# Shaping a nanobody against a 2Fe-2S ferredoxin-type protein

The target is a 2Fe-2S ferredoxin-type domain-containing protein from Bacillaceae, possibly just one domain of it. The binder is a nanobody of 119 residues.

Target sequence: MDQNFTIKVKQEGEVYDIEPVKGKSLLATAFEQEVPLDYKCQKGNCTRCKVELVNGQDIVNKPTPKEHEQIEDQLSDGYRLACQTVPLK

Starting nanobody: QVQLQESGGGLVQAGGSLRLSCAASGSISSINHEGWYRQAPGKLRELVAAILFDGETIYADSVKGRFTISRDNAKNTVYLQMNSLKAEDTAVYYCNALARLNGKLEFYWGQGTQVTVSS

Folding the sequences together gives this model.
């Protein structure tokens, strides 16, 4: 029914909608969908791709070890690294 | 504003090569990333390759080892060298720039150039 379900993310004061793709990172999906997220390493070794998830926390993977390493204090505030965040449903 | 002009597309036999070019003009100092995306009929546009301001390169898994992205800063032109082309590489290829203007990231797109790989 709802083919256009989107995860809403914030980055640097901008809000974007991303249609999740199971098994593919939000960063990769954003580029495929023309959503201009900032990035650098794509491997969880930096924080350039950090976003705030407005919704969708219940359908993505738990924070990865790299996210704990890079943004531990911000995970409880809804922040994720887009390159590490992968929809599971 | 950033303007992008693509060239180099066409028809090529499988196993062949093409080189795409993308000349940038306008606010080019604002460009953080440049790249190539492609869209085949009935599919979503996908990243093919990107080159960052610092020269680091990113490739889709499907093109690694076959495609090479490079930049000529003197000409403000990004190239995509496509070798060992396969039928599944058939698509419209779009040049893209991710530029920060007035503190805001935005995508800028070229018009697209058709690449057709015949078997």
């Amino acid at each position: 029914m709802d083919q256009n379900f989107t995860i809403k993310v914030k980055q640097e004061g901008e809000v974007y909608d991303i249609e999740p793709v199971k098994g593919k990172s939000l960063l990769a999906t954003a580029f495929e969908q023309e959503v201009p997220l900032d990035y650098k390493c794509q491997k969880g070794n930096c924080t350039r791709c950090k976003v705030e998830l407005v919704n969708g926390q219940d359908i993505v993977n738990k924070p990865t070890p790299k996210e704990h390493e890079q943004i531990e204090d911000q995970l409880s505030d809804g922040y994720r690294l887009a390159c590490q965040t992968v929809p599971l449903k | 504003q950033v303007q992008l002009q693509e060239s180099g597309g066409g028809l090529v036999q499988a196993g062949g090569s093409l080189r795409l070019s993308c000349a940038a003009s306008g606010s080019i100092s604002s460009i953080n990333h440049e790249g190539w995306y492609r869209q085949a009929p009935g599919k979503l546009r996908e990243l093919v390759a990107a080159i960052l301001f610092d020269g680091e390169t990113i490739y889709a898994d499907s093109v690694k080892g076959r495609f090479t992205i490079s930049r000529d800063n003197a000409k403000n032109t990004v190239y995509l060298q496509m070798n060992s082309l396969k039928a599944e590489d058939t698509a419209v290829y779009y040049c893209n720039a991710l530029a920060r203007l007035n503190g805001k990231l935005e995508f800028y797109w070229g018009q697209g150039t058709q690449v057709t790989v015949s078997s």

The site on the target includes Phe31 and Glu32 in a helix, Glu14 in a strand, and the loop residues Glu12, Glu34 through Lys40, Gln42 and Lys43. Residues are numbered sequentially along each chain, with no antibody numbering scheme. Every structure and outcome here comes from a model, and none has been checked by experiment.

Each trial makes one swap in the best design so far and is judged against that design.

## Trial 1: Phe107 to His

Swapping Phe107 to His in the nanobody's CDR3 loop weakens predicted binding. Histidine keeps a flat ring but makes it smaller and more polar. Neither the starting design nor this variant can be placed reliably on the target, so there are no contacts to explain the difference. The starting design is kept.

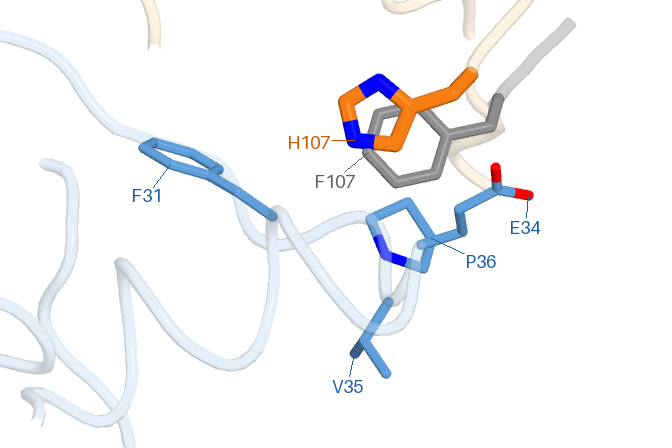
Phe107 to His near the target's Phe31, Glu34, Val35 and Pro36, with the old side chain in gray, the new one in orange and target residues in blue. The close-ups each come from a single predicted structure, whose polar contacts are dashed; the text follows the consensus of the predictions, so the two can differ.

## Trial 2: Ala50 to Leu

With Ala50 changed to Leu in CDR2, the nanobody is predicted to bind better. It now settles into a defined position, with Leu50 resting against the target's Phe31.

Alanine offers only a methyl group, whereas leucine has a longer, branched hydrocarbon side chain. That extra reach probably lets it cover the aromatic ring and give the interface a hydrophobic anchor. The Leu50 variant becomes the best design so far.

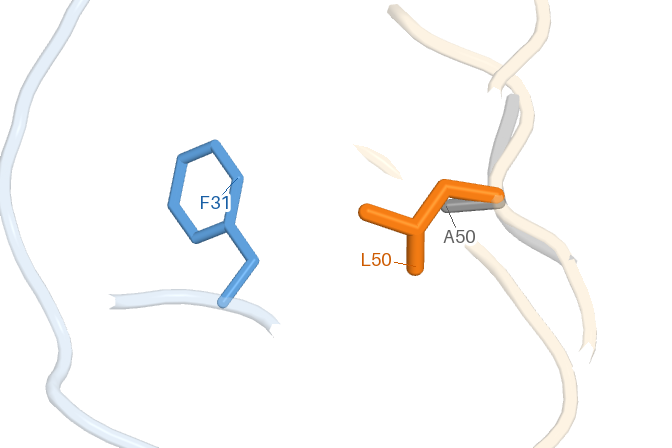
Ala50 to Leu beside the target's Phe31, with the old binder overlaid on the new pose.

## Trial 3: Arg100 to Asn

Changing Arg100 to Asn in CDR3 leaves predicted binding about the same. Arg100 forms salt bridges with the target's Glu12 and Asp38, while the shorter, neutral asparagine keeps no consistent contact.

Elsewhere, the nanobody's Phe53 comes to lie against the target's Tyr39 and gains a backbone hydrogen bond to it. This may offset the lost charge pairing, so an unchanged outcome need not mean that arginine contributes nothing. Arg100 stays.

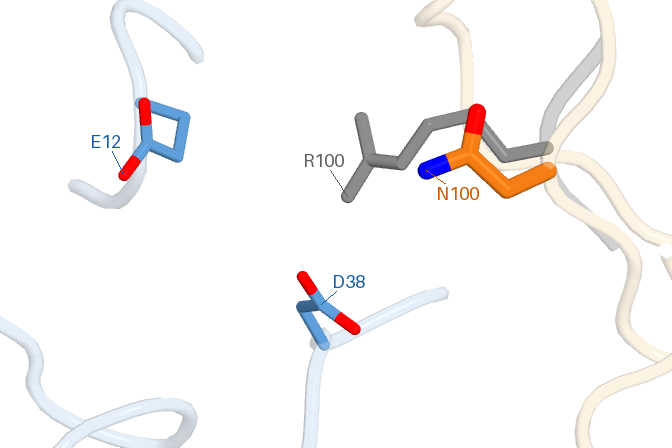
Arg100 to Asn, shown with the target's Glu12 and Asp38.

## Trial 4: Leu50 to Gly

Replacing Leu50 with Gly in CDR2 gives weaker predicted binding. Leucine's contact with the target's Phe31 is gone, and the model no longer finds a convincing arrangement for the complex.

Glycine has no side chain to cover the ring. Together with the original alanine, this suggests that small residues leave the spot underfilled. Leu50 is retained.

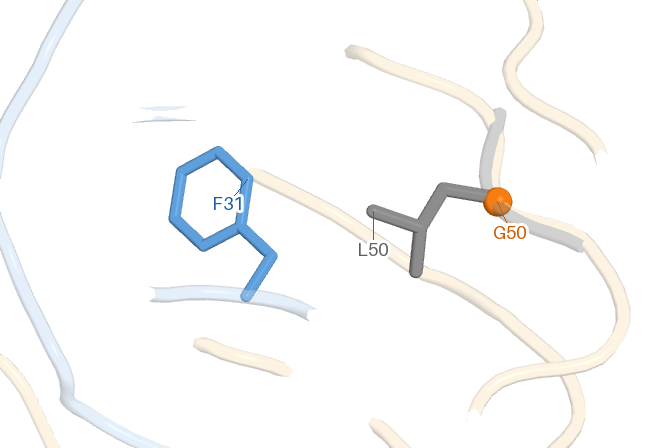
Leu50 to Gly near the target's Phe31, with the variant overlaid on the earlier design's pose.

## Trial 5: Glu56 to Tyr

The swap of Glu56 to Tyr in CDR2 makes no appreciable difference to predicted binding. Glutamate hydrogen-bonds to the target's Gln42 and forms a salt bridge with Lys43, whereas tyrosine only grazes Gln42.

The contacts do not show what, if anything, makes up for the loss. Polar pairs exposed to water often add little, because water is a competing partner, and that may be the case here. The design keeps Glu56.

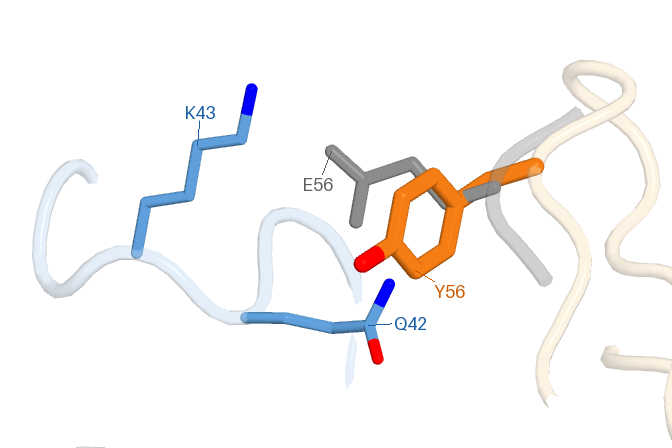
Glu56 to Tyr alongside the target's Gln42 and Lys43.

## Trial 6: Phe107 to Arg

When Phe107 becomes Arg in CDR3, the nanobody is predicted to bind far worse. The phenylalanine ring lies across the target's Glu34, Val35 and Pro36, but with arginine the binding position becomes uncertain.

A positive charge near Glu34 might look attractive. However, this patch also presents backbone and nonpolar atoms, which probably suit a compact ring better than a long, flexible, charged chain. The swap is discarded.

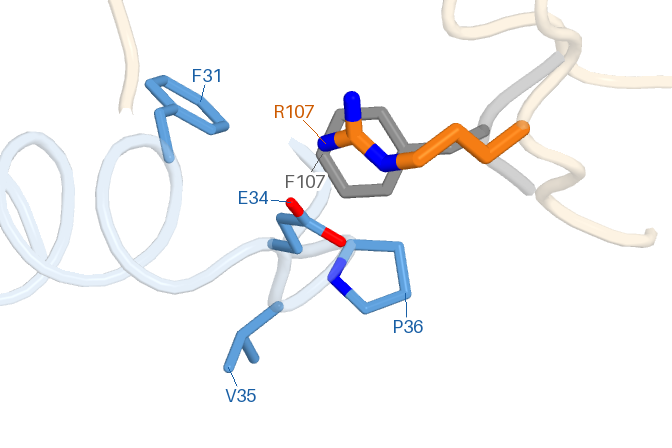
Phe107 to Arg near the target's Phe31, Glu34, Val35 and Pro36, with the variant overlaid on the earlier design's pose.

## Trial 7: Phe107 to His

Phe107 to His, this time in the design carrying Leu50, makes predicted binding stronger. Histidine no longer touches the target's Val35, but it stays against Glu34 and Pro36 and adds a hydrogen bond to the backbone of Glu34. The nanobody's framework residue Tyr37 also gains contact with Glu34.

Histidine seems to preserve the fit of a ring while adding a polar group that phenylalanine lacks. The same swap was unfavorable in trial 1, plausibly because its hydrogen bond only pays off once Leu50 has seated the nanobody. A swap's value can depend on the rest of the sequence. The best design so far now carries Leu50 and His107.

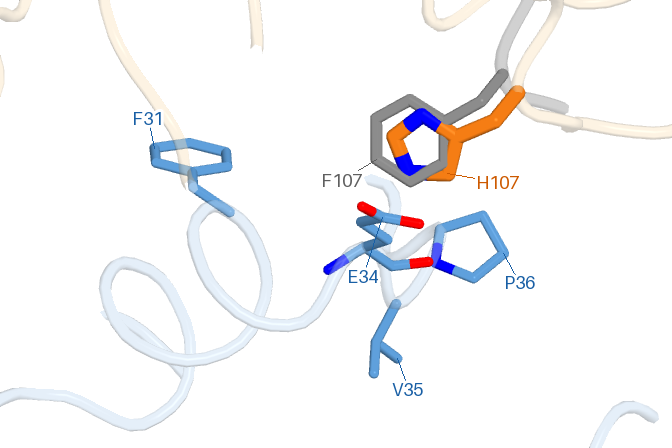
Phe107 to His, shown with the target's Phe31, Glu34, Val35 and Pro36.

## Trial 8: Leu50 to His

Predicted binding is much weaker after swapping Leu50 to His in CDR2. Where leucine sits against the target's Phe31, the histidine variant cannot be positioned with confidence.

Histidine has bulk, but it is flat and polar, and burying its nitrogens without hydrogen-bond partners is costly. Taken with alanine and glycine, this suggests that position 50 needs both enough size and a nonpolar surface. Leu50 remains.

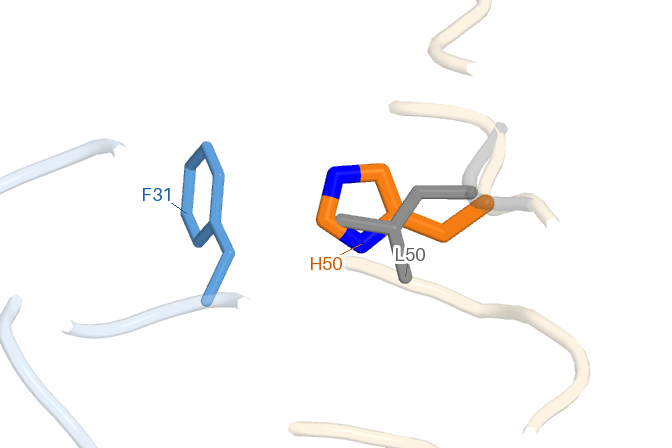
Leu50 to His next to the target's Phe31, with the variant overlaid on the earlier design's pose.

## Trial 9: Arg100 to Leu

Changing Arg100 to Leu in CDR3 yields a nanobody predicted to bind much worse. The salt bridges to the target's Glu12 and Asp38 disappear, and so does a well-defined complex.

Leucine can offer neither charge nor hydrogen bonds to these acidic side chains. Asparagine was tolerated in trial 3, but that variant gained contacts elsewhere and still had Phe107, so the cases are not directly comparable. Arg100 is kept.

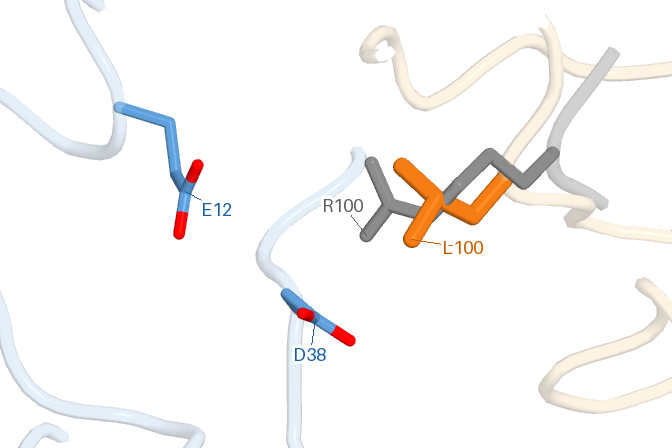
Arg100 to Leu, shown with the target's Glu12 and Asp38.

## Trial 10: Leu105 to Glu

Swapping Leu105 to Glu in CDR3 sharply weakens predicted binding. Leucine nestles against the target's Leu37 and Asp38, while the glutamate variant finds no dependable placement.

The swap gives up a hydrophobic contact and would bring a negative charge close to Asp38. Either could contribute, and this trial cannot separate them. The design holds on to Leu105.

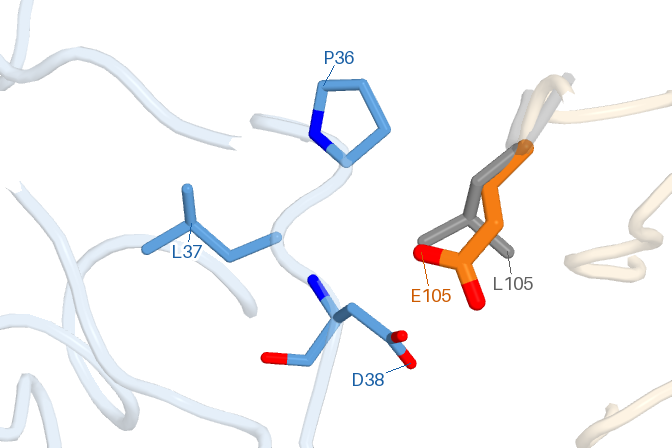
Leu105 to Glu near the target's Pro36, Leu37 and Asp38, with the variant overlaid on the earlier design's pose.

## Trial 11: Leu98 to Gln

With Leu98 changed to Gln in CDR3, the nanobody is predicted to bind worse. Both side chains touch the target's Pro36, and glutamine even adds a hydrogen bond to the backbone of Leu37.

The contacts alone do not explain the decline. One possibility is that pulling the amide out of water costs more than the new bond returns, while leucine is a more natural match for the proline ring. Leu98 stays in place.

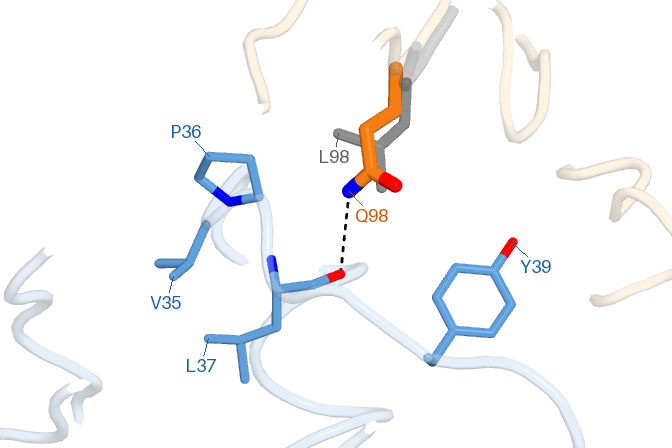
Leu98 to Gln among the target's Val35, Pro36, Leu37 and Tyr39.

## Trial 12: Leu105 to His

Predicted binding falls steeply when Leu105 in CDR3 becomes His. Leucine's contacts with the target's Leu37 and Asp38 give way to an uncertain binding position.

Histidine carries no negative charge, so repulsion from Asp38 cannot account for both this result and the one with glutamate. The likelier common cause is the loss of leucine's shape and nonpolar surface. Leu105 is again retained.

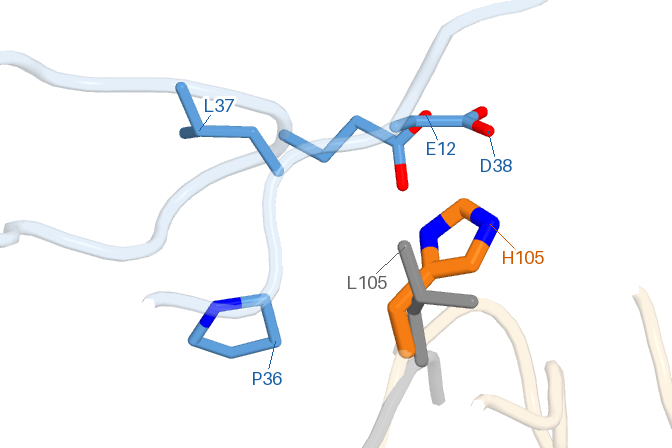
Leu105 to His near the target's Glu12, Pro36, Leu37 and Asp38, with the variant overlaid on the earlier design's pose.

## Trial 13: His33 to Tyr

The swap of His33 to Tyr in CDR1 leaves the nanobody predicted to bind far worse. Histidine touches the target's Phe31 and Tyr39 and hydrogen-bonds to Tyr39. Tyrosine keeps the Phe31 contact but loses its hold on Tyr39.

Both residues are aromatic and can form hydrogen bonds, but tyrosine is longer and places its polar group farther out. The smaller ring probably has the geometry needed to engage both target residues at once. His33 is kept.

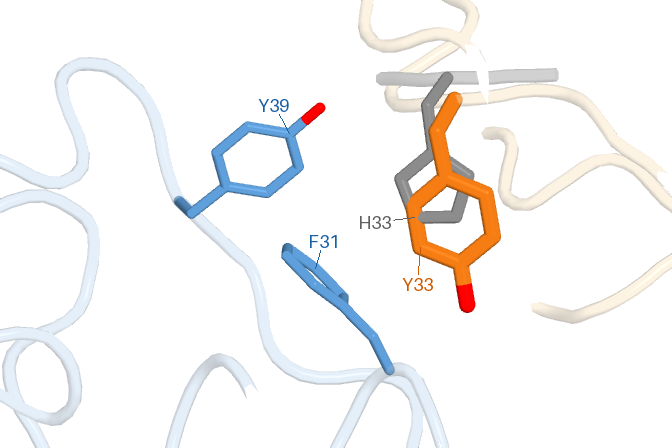
His33 to Tyr, shown with the target's Phe31 and Tyr39.

## Trial 14: Leu52 to Asp

Replacing Leu52 with Asp in CDR2 makes predicted binding much weaker. Leucine leans on the target's Tyr39, and with aspartate the model cannot settle on a complex.

A short, charged side chain is a poor cover for an aromatic ring and is costly to remove from water. Any attraction to the target's nearby Lys40 appears insufficient to compensate. The swap is dropped.

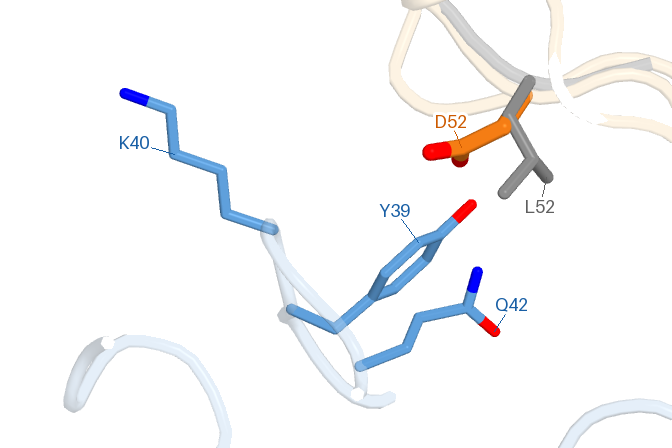
Leu52 to Asp near the target's Tyr39, Lys40 and Gln42, with the variant overlaid on the earlier design's pose.

## Trial 15: Arg100 to Thr

With Arg100 swapped to Thr in CDR3, the nanobody is predicted to bind much worse. Threonine loses the salt bridges to the target's Glu12 and Asp38 and makes no lasting contact of its own. The nanobody's Leu105 picks up contact with the target's Pro36, apparently too little to compensate.

Threonine is polar, as asparagine is, so polarity alone seems insufficient. The results at this position suggest that arginine's reach and charge matter unless suitable contacts form elsewhere. Arg100 remains.

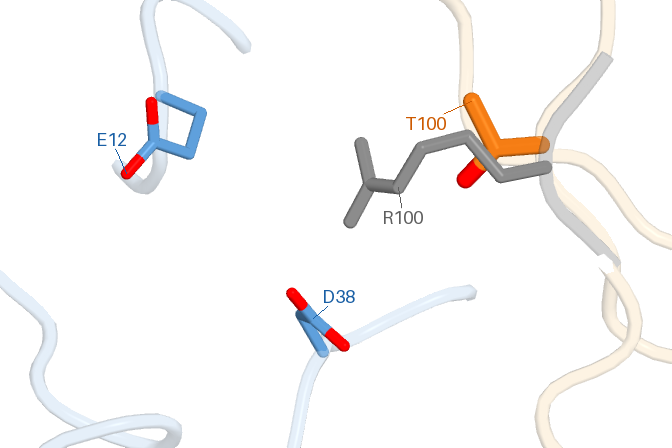
Arg100 to Thr, shown with the target's Glu12 and Asp38.

## Trial 16: Phe53 to Trp

Changing Phe53 to Trp in CDR2 strengthens predicted binding. In the best design so far, phenylalanine has no persistent contact with the target. Tryptophan lies against the target's Lys40 and hydrogen-bonds to its backbone.

The larger indole ring probably reaches surface that phenylalanine misses, and it carries an NH group that can donate a hydrogen bond. Lysine's long hydrocarbon stem is also a good partner for an aromatic face. Trp53 is carried forward.

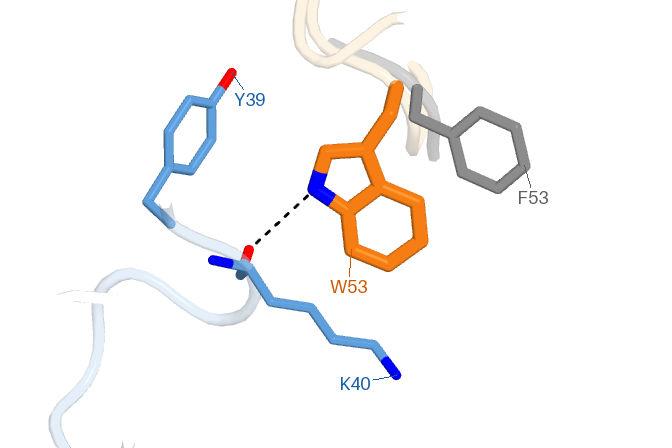
Phe53 to Trp beside the target's Tyr39 and Lys40.

## The final design

The best design overall combines Ala50 to Leu, Phe107 to His and Phe53 to Trp. It is predicted to bind far better than the starting nanobody, although the modelled interface is only moderately confident.

Final nanobody: QVQLQESGGGLVQAGGSLRLSCAASGSISSINHEGWYRQAPGKLRELVALILWDGETIYADSVKGRFTISRDNAKNTVYLQMNSLKAEDTAVYYCNALARLNGKLEHYWGQGTQVTVSS

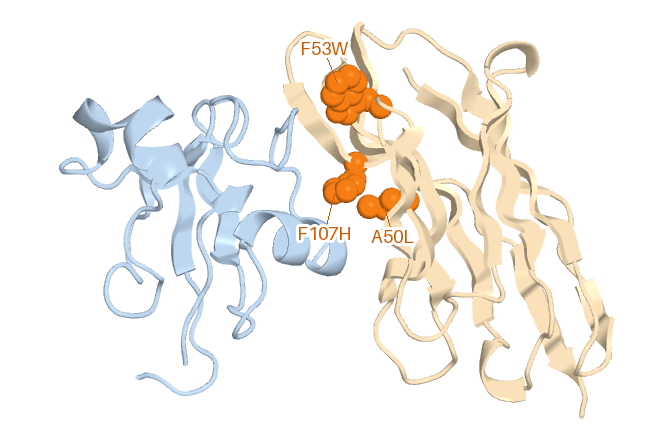
The whole final complex, with the target in pale blue, the nanobody in pale orange and the side chains that differ from the start as orange spheres.

## What this target wants from a binder

The predictions favor close cover of the target's Phe31 and Tyr39. The nanobody's Leu50 and Ile58 meet Phe31, Leu52 and Asn32 meet Tyr39, and His33 spans both. Position 50 does best with a sizeable aliphatic side chain, position 52 with leucine over aspartate, and position 33 with the compact histidine ring.

Along the target's loop, the predictions favor leucine at nanobody position 98, against Pro36, and at position 105, against Asp38. They also favor rings that can hydrogen-bond to the target's backbone: His107 at Glu34, once Leu50 is present, and Trp53 at Lys40. The framework residues Tyr37, Arg45 and Trp109 gather around the target's Glu34, though no trial varies them.

Among the charge pairs, the predictions support keeping the nanobody's Arg100 opposite the target's Glu12 and Asp38, while its Glu56, opposite Lys43, looks replaceable. They argue against tiny side chains at position 50, polar or charged replacements for the interface leucines, tyrosine at position 33 and arginine at position 107. An added hydrogen bond appears most useful when the side chain also suits the surface around it.